Recognition of an Enterobacterales toxin by an antibody Fv

Target, a toxin from Enterobacterales: MYKLSELADEDIYNIASYTIRHFGVTQAKLYHENLAKVFELLAKNPELGAECNWICSDIRRFQYKKHGIYYITLSNDILISRVLHQSIDIDVQDFPEHE

Starting Fv: VH: QVQLQESGPGLVKPSQTLSLTCSFSGFSLSTFDVGVGWIRQPSGKGLEWLAYIEYDDDKNYNPSLKSRLTISKDTSKNQVSLKITSVTAADTAVYFCARTAWDFYAYWGQGTLVTVSS VL: DIQMTQSTSSLSASVGDRVTITCRASQRVDSMLAWYQQKPGKAVKLLIYYGKLLQSGVPSRFSGSGSGTDYTLTISSLQQEDFATYFCQQTNSYPWTFGQGTKLEIK

The two are predicted to dock like this:
Amino acid sequence: MYKLSELADEDIYNIASYTIRHFGVTQAKLYHENLAKVFELLAKNPELGAECNWICSDIRRFQYKKHGIYYITLSNDILISRVLHQSIDIDVQDFPEHE
Amino acid sequence: QVQLQESGPGLVKPSQTLSLTCSFSGFSLSTFDVGVGWIRQPSGKGLEWLAYIEYDDDKNYNPSLKSRLTISKDTSKNQVSLKITSVTAADTAVYFCARTAWDFYAYWGQGTLVTVSS
Amino acid sequence: DIQMTQSTSSLSASVGDRVTITCRASQRVDSMLAWYQQKPGKAVKLLIYYGKLLQSGVPSRFSGSGSGTDYTLTISSLQQEDFATYFCQQTNSYPWTFGQGTKLEIK
């Protein structure tokens, strides 16, 4: 099971908007479905992502296409913290605190 | 059904330009999240990644071949092309094209042999 | 560049054997690792992606394990059709690179 942070929801919305604009609704739906499959994969296999100690101690990063998926392990779930293009400067990005 | 097939000249003389074409079916390179790459294998040796082109025309090249490589696509013809300039005997190999899934080469062509000989 | 090293260039084994092939990356590849099977005259076949996930249509006797820099392909009970050359590949950073290959031969 996975949860999305508010920032991750915005990230995913922006990806979908870009994809619709440049490739159409069908391609945006396909990418959205594939992202959901990746999030489920990470929920079942949280160790797949690399530890990202330079961001904070519990965050992991998983590469999917041109995006880094940043997440933390909760007691029964994972929290998808951000979905950022690989070219983005991580040092200037906000990451949500988990509850 | 995804299929890829390489075509090339078979024999090329040293210093000439090698041109290869990958013709594919069962997918379109205008589809989000799809890419096609070129890999080569000299006889009895390992695989060497050459170049990769994605749906959005993003291109990546093996820096060991530097500026000798040019990859391009023709989405309307379902083709990807690779050119290698100034070939030598070291460019003799079987050349493969392949399509990615999950950033890994899930579908490969059968390969085409190219021999560089005077 | 990330170098992928398969320290064993060839292995001899018998049908029914458990076979392990290793691959080491010069830098962390963070599960961006695949295993391929190559037989003469046939298209290369993807076996394992993301270090441990089995590609559709691949027999369950194949498994992948490892993390960071050290990865392993295991064939739990070798079959006649498994005699082939096996390559690892990383896709964590460009240039994408392959290991040198491990040829699995009949004993």

Binder residues are marked HC (heavy chain) or LC (light chain) and numbered sequentially along each chain. Unmarked residues belong to the target.

The site combines a hydrophobic surface, formed by V38, L41 and L48 in helices and F62 and Y64 in a strand, with two loop lysines, K65 and K66. Acidic HC residues initially pair with the lysines, and HC aromatics meet F23 and Y31. All structures and binding changes here are computed, not measured. Each round mutates the best design so far, called the baseline.

Round 1. HC D33Q/D103E changes two aspartates that form salt bridges with K65; the first also hydrogen-bonds to Y64. The prediction is a better binder, which becomes the baseline. HC Q33 lies against Y31, K65 and K66, with hydrogen bonds from its backbone to K65 and to the backbone of K66. HC E103 bonds to the K65 backbone. Longer side chains may fit this loop better, though neither mutation is tested alone.

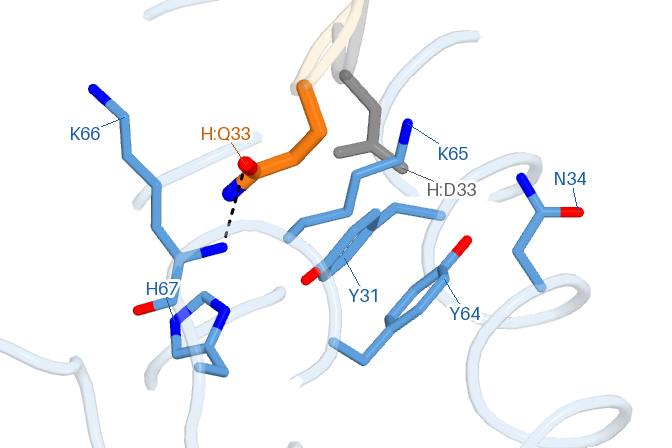
HC D33Q near Y31, K65 and K66, with the old side chain gray, the new one orange and target residues blue. Dashes in these pictures mark polar contacts in a single prediction; the description keeps to bonds found in a majority of the models.

Round 2. HC W102I/LC K52H replaces a tryptophan resting on V38, L41 and Y64, and a lysine that touches N45 and pairs with E47. The pair is predicted to leave the binder far weaker and is dropped. No reliable pose emerges. Either reduced hydrophobic coverage or loss of the positive charge could be responsible.

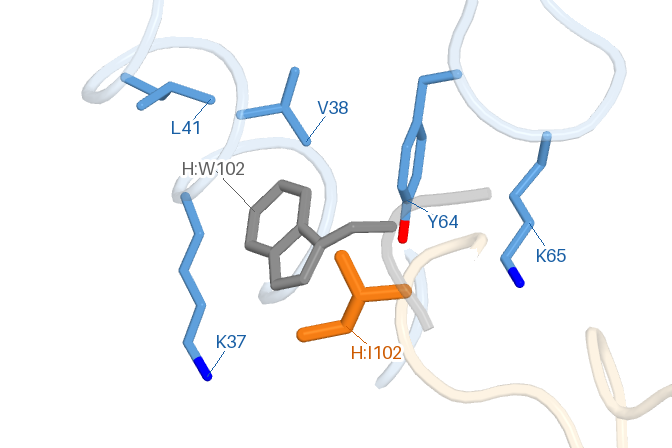
HC W102I beside V38, L41 and Y64.

Round 3. HC Q33P/Y55N alters the glutamine at the lysine loop and a tyrosine lying on F23. Modelled against the target, the variant loses affinity, so the baseline stands. Its contacts are uncertain, but proline lacks a backbone NH for hydrogen bonding and asparagine offers F23 no ring; either may matter.

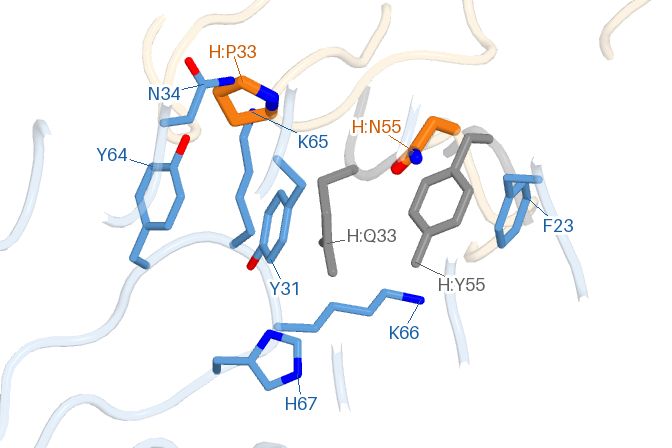
HC Q33P/Y55N laid onto the earlier pose, with F23, Y31, K65 and K66.

Round 4. HC W102M changes only the tryptophan on V38, L41 and Y64. Relative to the baseline, it is expected to bind far worse and is set aside. The complex cannot be placed with confidence. Since methionine is also nonpolar, the patch seems to need the breadth and rigidity of the indole.

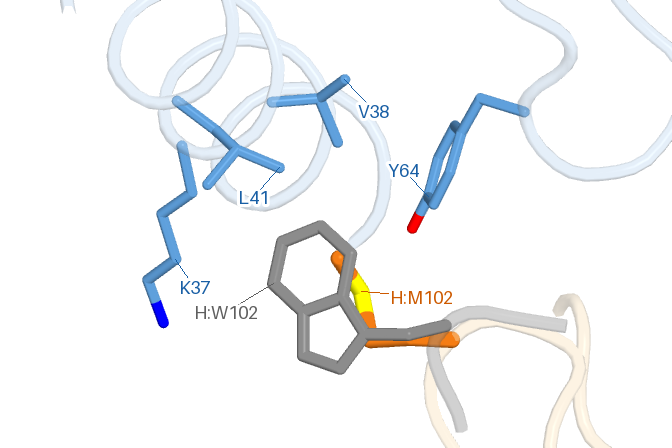
HC W102M beside K37, V38, L41 and Y64.

Round 5. HC T31S/E54T trims a threonine touching Q27 and neutralizes a glutamate that grazes K66. The computed hold on the target becomes much looser, and neither mutation is kept. No dependable pose shows why. Losing an acid near the lysines is one candidate, and losing the threonine methyl another.

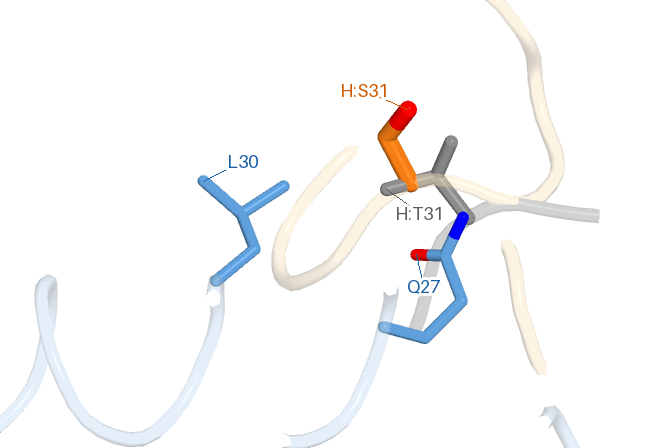
HC T31S laid onto the earlier pose, near Q27 and L30.

Round 6. LC L53A shortens a leucine in contact with L41. The result is a much poorer predicted binder, and the leucine stays. The new geometry is unresolved, but alanine is probably too short to cover this part of the hydrophobic surface.

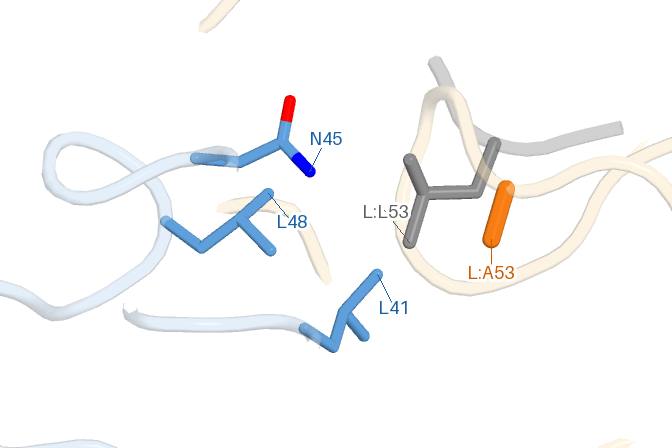
LC L53A near L41, N45 and L48.

Round 7. HC Q33G removes the side chain lying against Y31, K65 and K66. This leaves the binder about equally good in prediction, and the baseline keeps glutamine. Glycine retains the backbone hydrogen bond to K65, while HC D56 gains contact with F23 and HC W102 with K37. The backbone may supply much of what this position contributes here, or the new contacts may compensate.

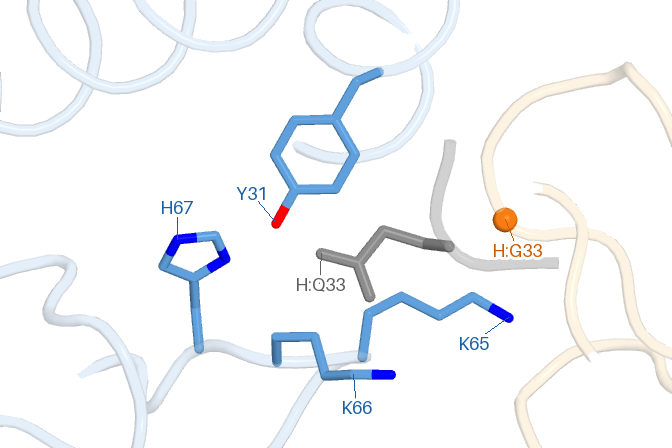
HC Q33G with Y31, K65 and K66.

Round 8. HC T100D/LC Y50I places an acid where threonine just brushes K65 and removes a ring that sits on F62. The variant shows a large loss in computed affinity and is discarded. Without a trustworthy pose the cause stays open: isoleucine may fit F62 poorly, or aspartate may disturb the loop carrying HC W102.

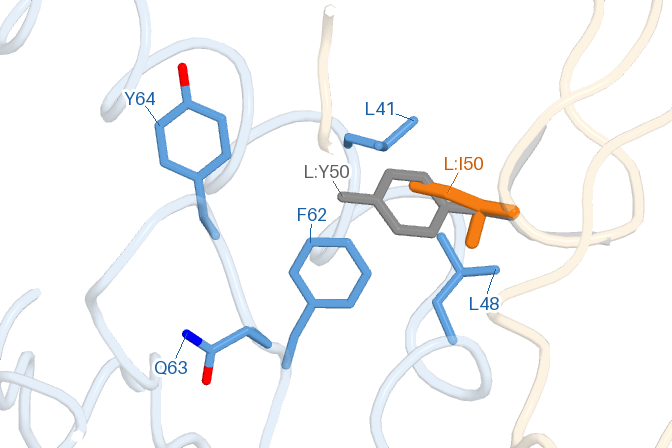
LC Y50I near L41, L48 and F62.

Round 9. HC F32S/LC Y50F removes a phenylalanine that contacts T19, F23 and Y31 and bonds through its backbone to Q27, and takes the hydroxyl off the ring on F62. The predicted hold is tighter, and both mutations enter the baseline. LC F50 touches L41 and L48 as well as F62, whereas HC S32 only skims L30. HC Q33 gains hydrogen bonds to Q27 and contact with L30 but no longer packs against K65. HC Y55 leaves F23, and HC E103 loses its bond to the K65 backbone. A wholly nonpolar ring plausibly suits the leucines, although the HC rearrangement could equally contribute.

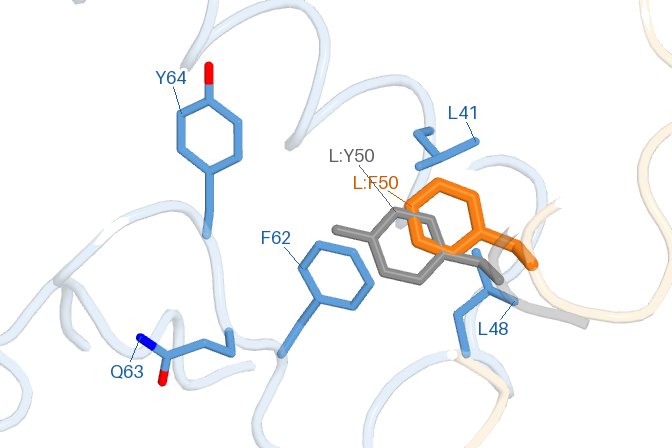
LC Y50F among L41, L48 and F62.

Round 10. LC M32F replaces a methionine with no persistent target contact. The outcome is a better predicted binder, and it is carried forward. The new ring reaches F62, probably extending the aromatic cluster that includes LC F50.

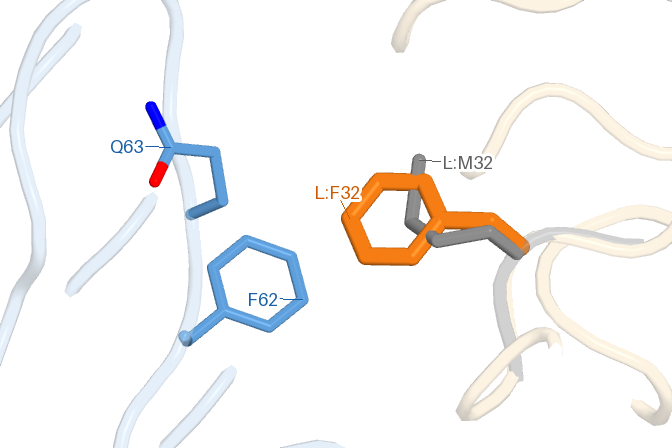
LC M32F beside F62 and Q63.

Round 11. HC A101S/LC Q55E changes two residues that make no steady contact with the target. Together they are predicted to leave the binder stronger, and both are adopted. Neither new residue engages the target steadily, so contacts do not explain the gain.

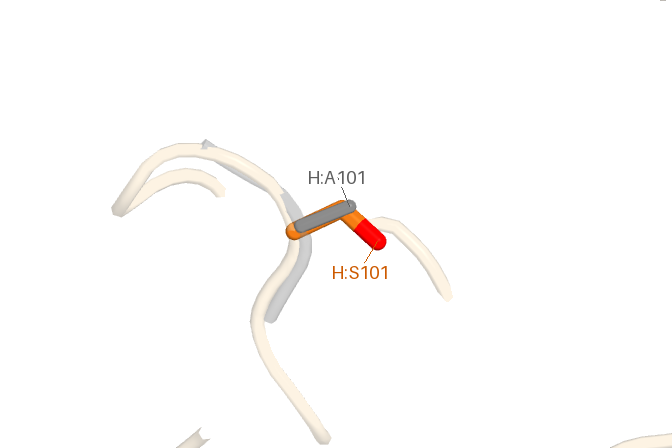
HC A101S, with no target residue close enough to draw.

Round 12. HC D58K reverses the charge of an aspartate paired with K66. Modelled against the target, the variant suffers a large loss in affinity and is rejected. No convincing pose remains. Exchanging a salt bridge for repulsion between lysines is the likely cause.

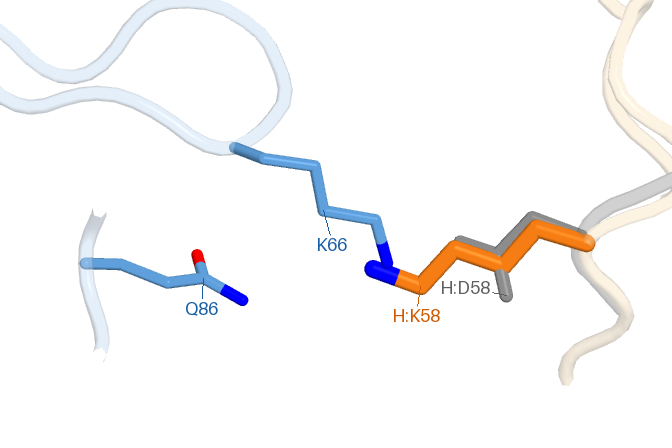
HC D58K laid onto the earlier pose, near K66 and Q86.

Round 13. HC Q33D restores the original aspartate. The glutamine by now hydrogen-bonds to Q27, N34 and the Y31 backbone, lies against L30 and Y31, and bonds through its own backbone to K65. Relative to the baseline, the reversion is expected to bind worse and is not kept. Aspartate bonds to N34 and Y64 and pairs with K65, and HC Y55 gains L30, but LC D30 and LC S31 lose A50 and L48. Another salt bridge apparently cannot replace the longer amide's network along the helix.

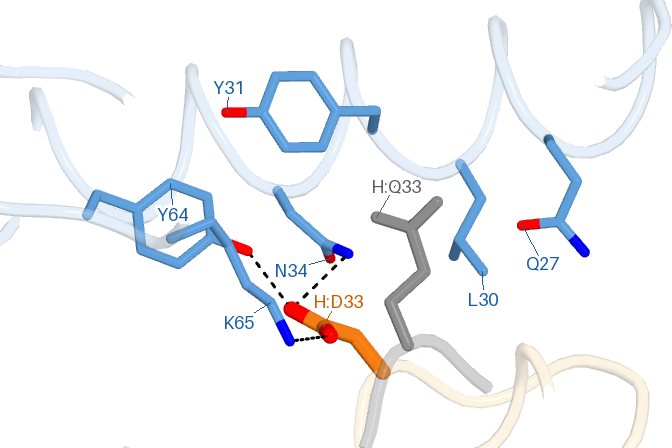
HC Q33D with Q27, Y31, N34, Y64 and K65.

Round 14. HC E54D shortens a glutamate that now pairs with K65. The modelled hold stays about as it was, and the baseline is unchanged. Aspartate makes the same salt bridge, suggesting that charge matters more than reach here.

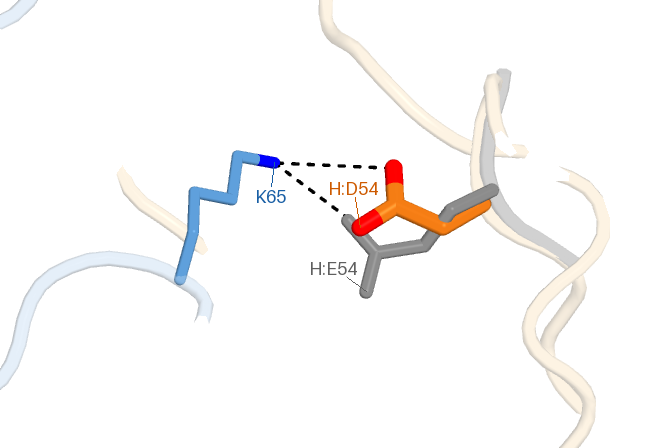
HC E54D beside K65.

Round 15. HC W102D/LC S31N replaces the tryptophan, now on K37, V38 and L41, and a serine touching L48. The prediction is a far worse binder, and the pair is dropped. LC N31 still touches L48 and LC L53 regains L41, but HC D102 finds no lasting partner. The links from HC Q33 to N34, HC E54 to K65 and LC D30 to A50 disappear. In light of round 4, loss of the indole is the likelier cause.

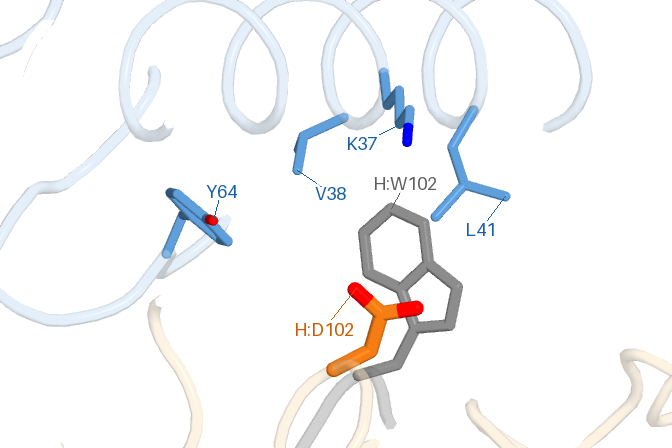
HC W102D near K37, V38 and L41.

Round 16. HC L29T/Q33Y changes a leucine without steady target contact and the glutamine bonded along the helix. This is computed to leave the binder much weaker, so the baseline stands. HC T29 makes no steady contact either, and the tyrosine merely rests on N34. HC Y55 gains L30 and LC L53 gains N45, but HC S30 loses Q27, HC D58 loses K66 and LC S31 loses L48. The bulky ring may displace the binder, or threonine may weaken the loop's internal support.

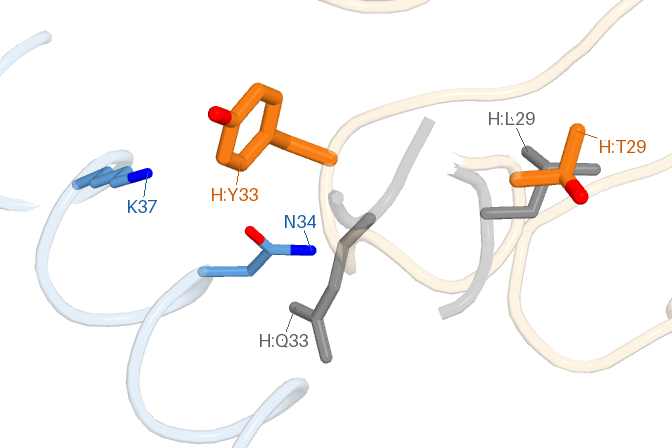
HC L29T/Q33Y near N34 and K37, with the old binder laid onto the new pose.

The best design is the baseline from round 11, carrying HC F32S/D33Q/A101S/D103E and LC M32F/Y50F/Q55E. It is predicted to bind far better than the starting Fv, with moderate confidence in the modelled interface.

Final Fv: VH: QVQLQESGPGLVKPSQTLSLTCSFSGFSLSTSQVGVGWIRQPSGKGLEWLAYIEYDDDKNYNPSLKSRLTISKDTSKNQVSLKITSVTAADTAVYFCARTSWEFYAYWGQGTLVTVSS VL: DIQMTQSTSSLSASVGDRVTITCRASQRVDSFLAWYQQKPGKAVKLLIYFGKLLESGVPSRFSGSGSGTDYTLTISSLQQEDFATYFCQQTNSYPWTFGQGTKLEIK

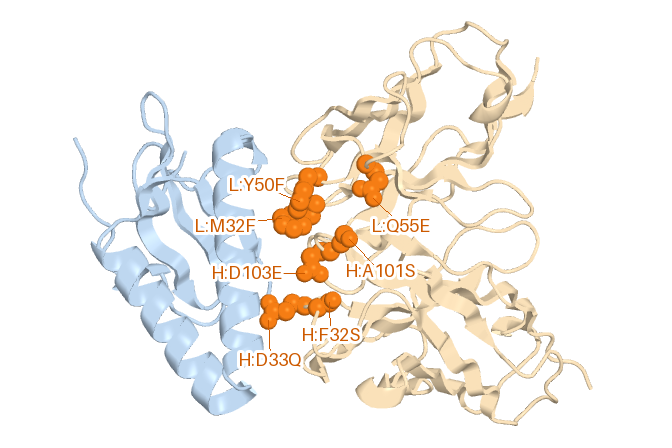
The final complex, with the target pale blue, the binder pale orange and mutated side chains as orange spheres.

The predictions favor broad nonpolar rings over the hydrophobic surface: HC W102 on K37, V38 and L41, LC F50 on L41, L48 and F62, and LC F32 on F62. They favor acids facing the lysines, with HC D58 at K66, and HC E103 and either acid at HC 54 at K65. LC K52 supplies the opposite charge to E47, though it is never varied alone. HC 33 suits glutamine, which bonds along the helix from Q27 to N34, although glycine does as well in an earlier baseline.

The clearest changes to avoid are replacing the HC 102 indole, cutting LC L53 to alanine and putting a positive charge at HC 58. Aspartate at HC 33 is also disfavored, while proline and tyrosine there are suspect on the evidence of paired mutations only.